Design review of a nanobody against an archaeal VapC9 PIN-like domain-containing protein

The target was a VapC9 PIN-like domain-containing protein from Archaea: MDLIIDACGWTAAVDASVNLDHALLPLVGRPTWLVPEGVREELSAIDLQRRGLLLALLDQRATVVEAPEAGLHPDDHIVDLAVQRRAATLTVDRGLKGRLIQAGCPVIEVVDGHRLRRIDP

The starting nanobody, numbered sequentially along its chain, was: QVQLQQSGGGLVQAGGSLRLSCAASGRTSSIKITGWFRQAPGKEREFVGGILLSFNFTTYADSVRGRFTISRDDAKATVYLQMNSLKPEDTAVYYCATASSVLSLDDEEDYDIWGQGTQVTVSS

This is the structural model for those sequences.
């Protein structure tokens, strides 16, 4: 199953120091990691304060997916991509989670600051 | 509390190799990152390389990239710095450091606990 990366979900996983390879295996297997272009841009702004750590970790693992049109909001791109790919999404944003579940797509979230949980539609 | 014990170091000719060790004891499960820093006489301490343990992710200063490698032995709670192709400008006191929070790998202010330091001297 493919895994889509949201900026807040990635930051939460890094901060919690979650061993993603171990934690993801029972939830989605060994995913192909996808990051929407607009999410990577969002992370680059945050990453100035982190001295490049978030992007360095992400770029080793994920493929950037270009937005289908200029100006598309990253959350809209995430939902469209999740439906198109039948993918799970790593996020802690309650609004985006609700949109994804309503669209029939599973969500992976960081809980209690140190574990992953899968939420199915 | 975590304590760090460094070992390794010494005198080596240019082109040679050394391996430094940073052994942790105490609450070692709280360690999230380990970094290596060095300080040459009359210079400020500088980042050499670091590892984010849960991601098995390493990064290095440009001056050592391709020559130095960080590895680990989790059973011994030990992180190593393998230094190859050593140059006289690598001469410094080398420090390992750890932190229980993750902000960056290359900022010494983000590290909580520091080893005692070990001298590395590279002769020409």
């Amino acid at each position: 199953m493919d895994l889509i990366i949201d900026a807040c979900g990635w930051t939460a996983a890094v901060d919690a120091s979650v061993n993603l390879d171990h934690a993801l295996l029972p939830l989605v297997g060994r995913p192909t990691w996808l990051v929407p272009e607009g999410v990577r841009e969002e992370l680059s702004a945050i990453d100035l304060q982190r001295r490049g750590l978030l992007l360095a970790l992400l770029d080793q693992r994920a493929t950037v997916v270009e937005a289908p049109e200029a100006g598309l909001h990253p959350d809209d791109h995430i939902v469209d991509l999740a439906v198109q790919r039948r993918a799970a999404t790593l996020t802690v944003d309650r609004g985006l989670k609700g949109r994804l579940i309503q669209a029939g797509c599973p969500v992976i979230e960081v809980v209690d600051g140190h574990r992953l949980r899968r939420i199915d539609p | 509390q975590v304590q760090l014990q460094q070992s390794g170091g010494g005198l080596v000719q240019a082109g040679g190799s050394l391996r430094l060790s940073c052994a942790a004891s105490g609450r070692t499960s709280s360690i999230k990152i380990t970094g290596w820093f060095r300080q040459a006489p009359g210079k400020e301490r500088e980042f050499v390389g670091g590892i984010l343990l849960s991601f098995n992710f390493t990064t290095y200063a440009d001056s050592v990239r391709g020559r130095f490698t960080i590895s680990r032995d989790d059973a011994k709670a030990t992180v190593y710095l393998q230094m190859n192709s050593l140059k006289p400008e690598d001469t410094a006191v080398y420090y390992c450091a750890t932190a229980s929070s993750v902000l960056s790998l290359d900022d010494e202010e983000d590290y909580d606990i520091w080893g005692q330091g070990t001298q590395v001297t590279v002769s020409s």

All structures and binding outcomes here were predicted by computation rather than measured.

The first candidate combined T34M in CDR1 with F55Y in CDR2. T34 had no consistent target contact, while F55 lay against target W10, V14, S17, L20 and L57. The predicted binding outcome, relative to the parent sequence, was a large loss. No reliable bound structure emerged. A hydroxyl may be costly in that mostly nonpolar patch, though T34M could also have contributed.

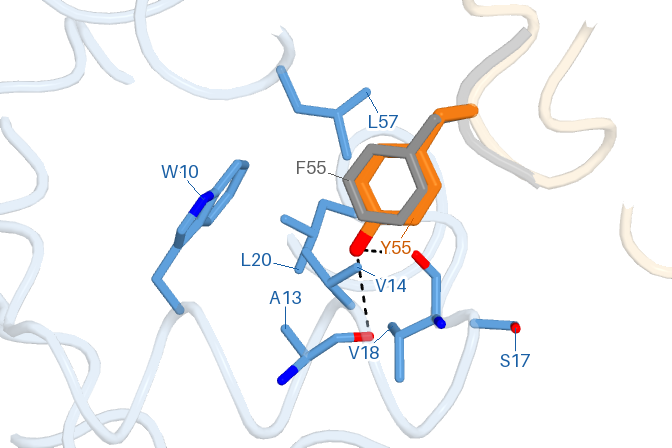
F55Y near target W10, V14, L20 and L57, with the old side chain gray, the new one orange and target residues blue. These views use one predicted model apiece and draw its polar contacts as dashes; only those that persist from model to model count as bonds in the text.

The next candidate carried F55Q and F57Y in CDR2. F55 occupied the nonpolar patch, and F57 rested on target helix residues L53, A56, L57 and Q60. Against the parent sequence, it lost heavily on predicted affinity. Its placement was uncertain, but a polar glutamine was plausibly a poor replacement for a ring among hydrophobic side chains.

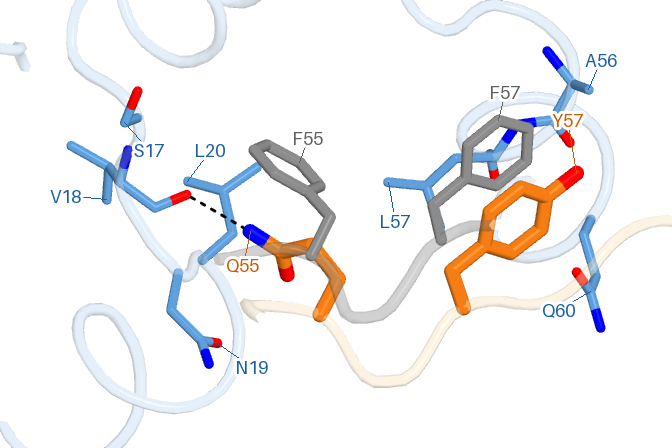
F55Q and F57Y near target L20, A56, L57 and Q60.

In CDR3, S104W and D107Q replaced two residues that leaned on target R51. Modelled recognition of the target was far poorer than in the parent sequence. There were no dependable contacts to inspect, although tryptophan may have been too bulky for a serine's place beside the target loop.

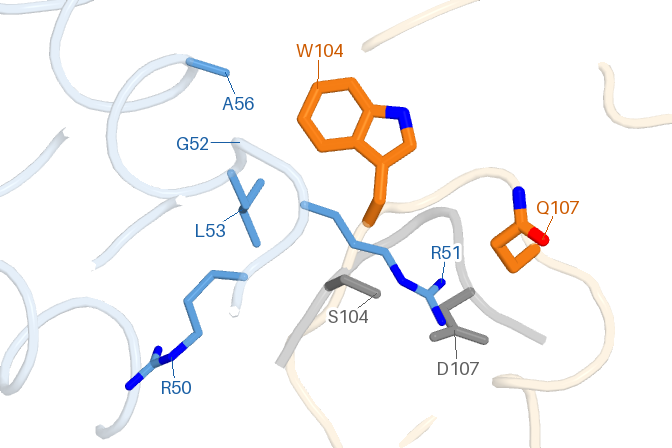
S104W and D107Q near target R50, R51 and L53.

L52W and S54Y enlarged two CDR2 residues. L52 touched target L57, while S54 sat against target S17 and hydrogen-bonded to its backbone. The computed result was a large loss of binding relative to the parent sequence. The nanobody could not be placed with confidence, perhaps because one or both rings crowded a close-fitting loop.

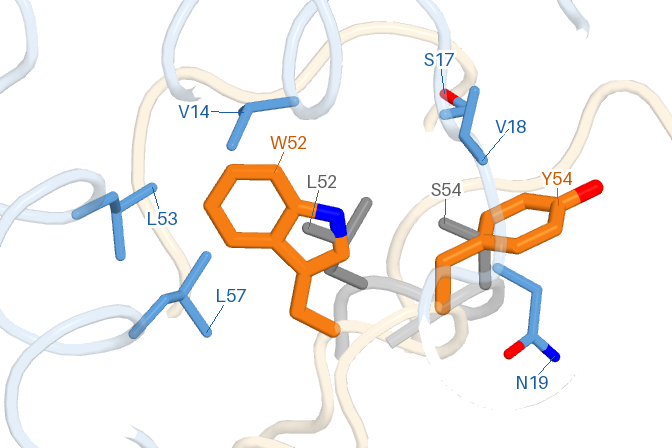
L52W and S54Y near target S17, L53 and L57.

Another candidate paired F55V with V102Y. F55 contacted the patch around target W10, and the backbone of V102, in CDR3, hydrogen-bonded to target R50. It fell far behind the parent sequence on predicted affinity and gave no convincing complex. Valine is hydrophobic but may have been too short to fill the patch, and the added bulk at 102 could also have interfered.

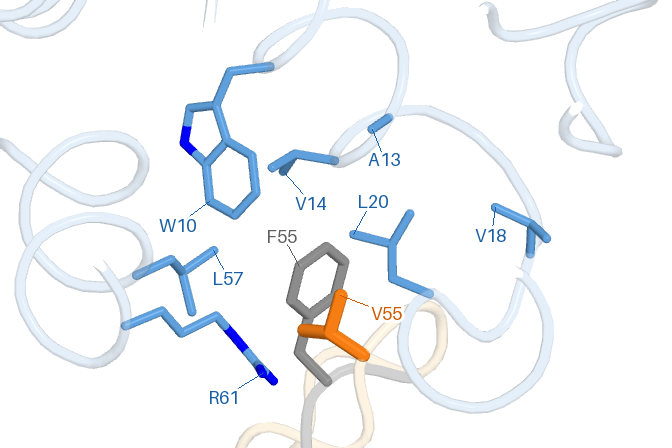
F55V near target W10, V14, L20 and L57.

S54Q and D107K changed the serine bonded to the backbone of target S17 and the aspartate beside target R51. Recognition was expected to be much poorer than with the parent sequence. The binding mode was unresolved. Glutamine may have been too long for its site, and lysine may have been repelled by the arginine's positive charge.

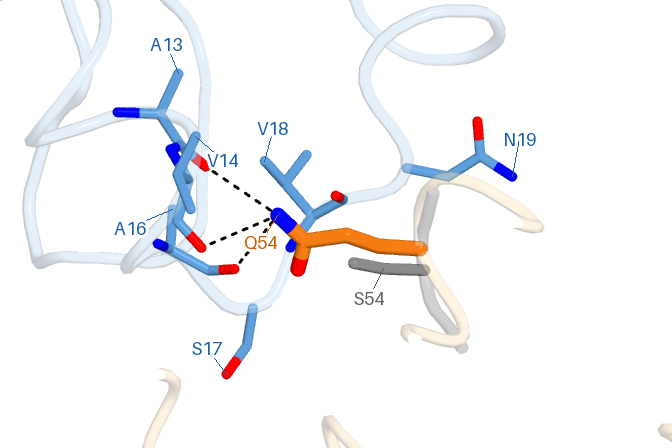
S54Q near target S17, V18 and N19.

F57L came with L103V. F57 lay along the target helix from L53 to Q60, whereas L103 in CDR3 only grazed target R50 and L53. Compared with the parent sequence, the predicted outcome was a steep drop in binding. No trustworthy arrangement was found. Leucine probably covered the helix less well than a flat ring, though its effect was not isolated.

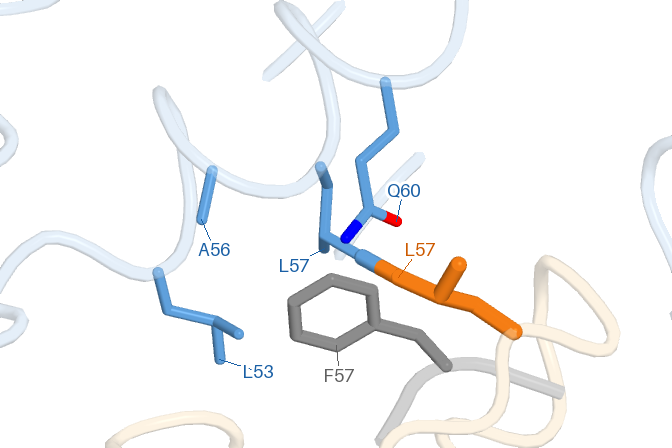
F57L near target L53, A56, L57 and Q60.

V102L and D106P altered CDR3, where V102 bonded through its backbone to target R50 and D106 formed a salt bridge with target R51. This candidate lost to the parent sequence by a wide margin on computed affinity. It had no well-defined bound position. Proline both removes the charge and restricts the backbone, so it may have distorted the loop.

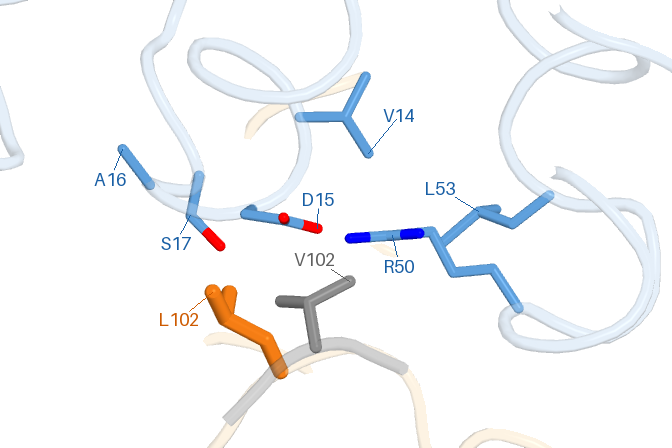
V102L near target V14, R50 and L53.

D106S and D107Q neutralized both aspartates that touched target R51, including the one making the salt bridge. Predicted recognition was about equal to that of the parent sequence, which was retained. S106 only brushed the arginine, while Q107 stayed against it. The salt bridge therefore seemed dispensable here, and the tolerance of Q107 made S104W the likelier cause of their earlier joint loss.

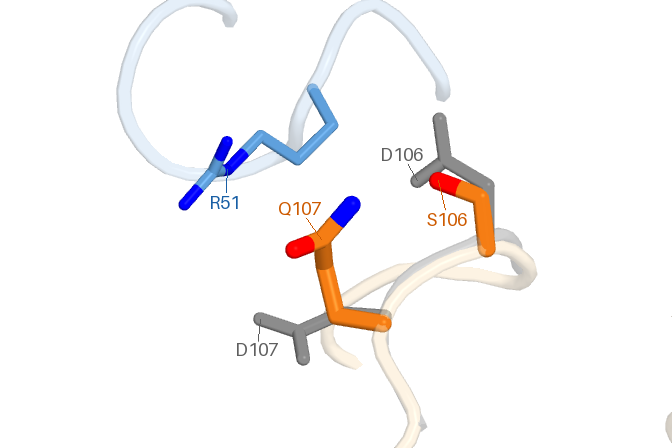
D106S and D107Q beside target R51.

S54A was then combined with D107Q. S54 had made the hydrogen bond to the backbone of target S17, and D107 had rested on target R51. The predicted binding outcome was a gain, and this candidate became the parent sequence. A54 still touched target S17 without the hydrogen bond, and Q107 kept the arginine contact. A small side chain with no hydroxyl to strip of water may have suited position 54, but neither substitution was tested alone.

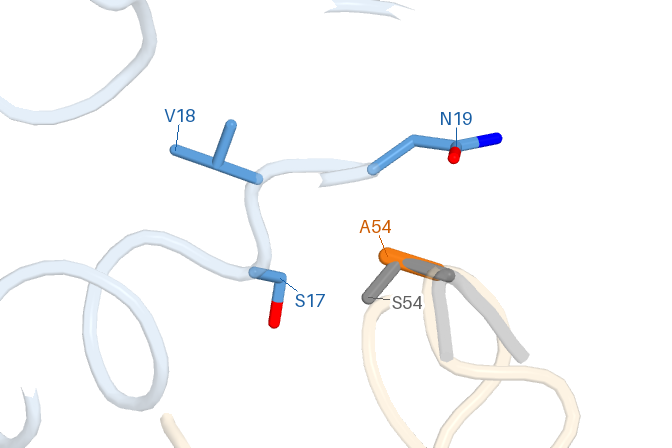
S54A near target S17, V18 and N19.

A54S and D106G restored the serine where alanine touched target S17 and removed the side chain salt-bridged to target R51. Against the new parent sequence, the candidate lost badly on modelled affinity and yielded no credible complex. It differed from the tolerated D106S and D107Q candidate only in having glycine instead of serine at 106. That pointed to the glycine, which may have left CDR3 too flexible.

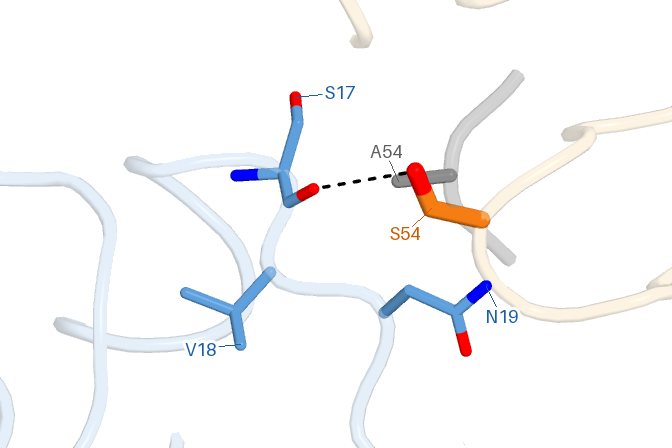
A54S near target S17, V18 and N19.

The following candidate carried F57Y and L103W. F57 contacted target L53, A56, L57 and Q60, and in this parent the backbone of L103 hydrogen-bonded to target R50. Predicted recognition improved over the parent sequence, and both substitutions were carried forward. Y57 kept the same partners. W103 retained the backbone bond, lay against target R50 and added a hydrogen bond to the backbone of target Q49. Either those additions or a more polar ring near target Q60 could have helped. The result also suggested that F55Q had driven the earlier loss involving F57Y.

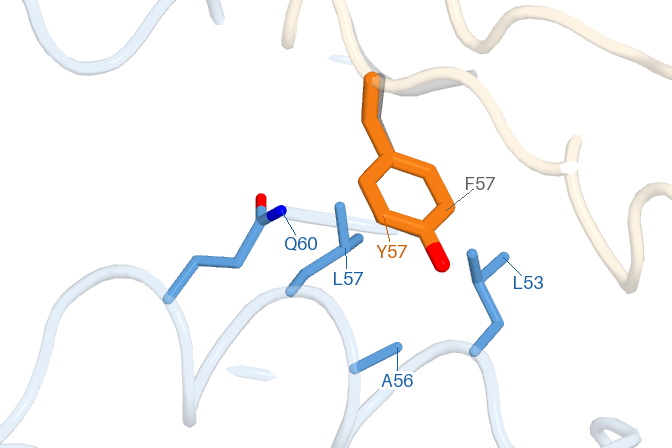
F57Y near target L53, A56, L57 and Q60.

S104D and D106Q moved a negative charge along CDR3. Both original residues touched target R51, with D106 supplying the salt bridge. Relative to the parent sequence, the computed binding outcome was a loss. D104 took over the salt bridge and also touched target R50, and Q106 stayed against target R51, but binder Q107 lost its contact there. The relocated charge may have held the arginine in a position that suited the rest of the loop less well.

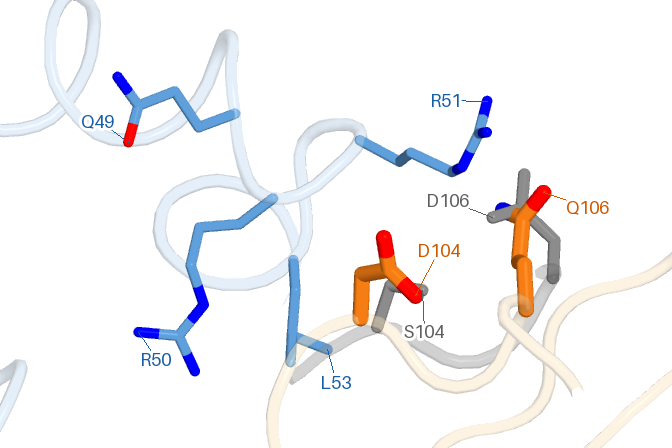
S104D and D106Q near target R50 and R51.

W103Q was paired with E109K, also in CDR3. W103 engaged target Q49 and R50, while E109 had no persistent partner on the target. The candidate won on predicted affinity and replaced the parent sequence. Q103 kept only the backbone bond to target R50, and K109 made no lasting contact. Elsewhere, binder F55 gained target R61 and lost target S17. The tryptophan's extra contacts thus appeared unnecessary, but the contacts did not clearly explain the gain or show which substitution produced it.

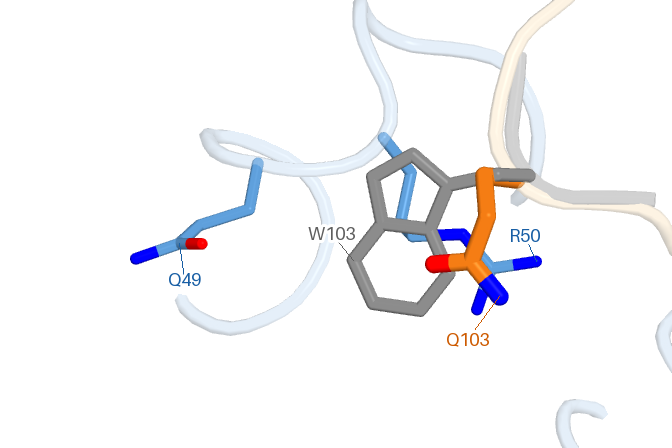
W103Q near target Q49 and R50.

Y57F and V102A trimmed two side chains. Y57 covered target L53, A56, L57 and Q60, and V102 made its backbone bond to target R50. Modelled recognition was far poorer than in the parent sequence, which was kept. Both new residues preserved those contacts, although binder F55 no longer reached target R61. So small a change hardly explained the loss. The tyrosine hydroxyl, the valine's bulk or both may have helped to seat the loops.

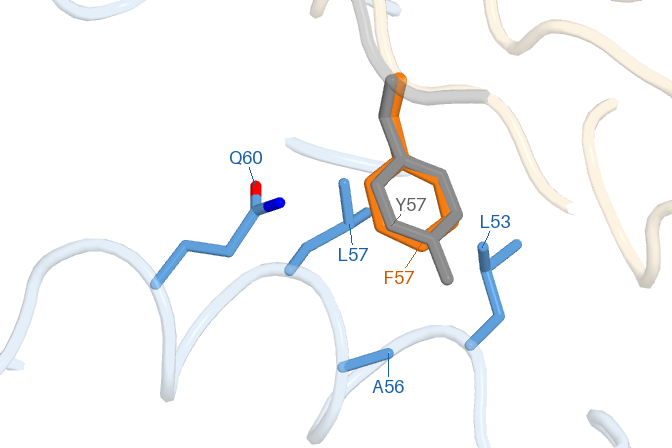
Y57F near target L53, A56, L57 and Q60.

The best design overall carried S54A, F57Y, L103Q, D107Q and E109K relative to the start. It was predicted to bind far better than the starting nanobody, with a confidently modelled interface. Its sequence was: QVQLQQSGGGLVQAGGSLRLSCAASGRTSSIKITGWFRQAPGKEREFVGGILLAFNYTTYADSVRGRFTISRDDAKATVYLQMNSLKPEDTAVYYCATASSVQSLDQEKDYDIWGQGTQVTVSS

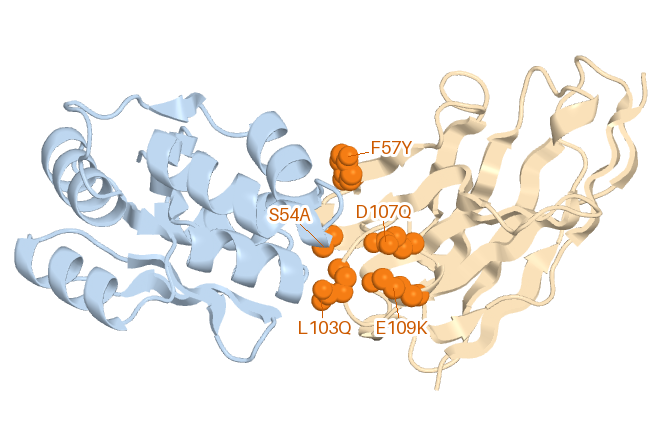
The final complex, with the target pale blue, the binder pale orange and side chains that differ from the start as orange spheres.

Taken together, the predictions favored an aromatic CDR2 laid across the target's nonpolar helical surface. Binder F55 covered target W10, V14, L20, L57 and R61, and binder Y57 covered target L53, A56, L57 and Q60. Binder L52 and L105 added hydrophobic contacts with target L57 and L53, respectively. Beside target S17, which binder K32 also touched, the preferred designs had a small alanine at 54.

In CDR3, the predictions favored backbone hydrogen bonds from V102 and Q103 to target R50, with polar side chains at S104, D106 and Q107 around target R51. The shape of this loop seemed to matter more than its negative charge.

Because substitutions came in pairs, the warnings are provisional. The predictions disfavored candidates with tyrosine, glutamine or valine at binder position 55, leucine at 57, larger residues at 52 or 54, or any tested replacement for V102. They also went against those with tryptophan or aspartate at 104, glycine or proline at 106, or lysine at 107.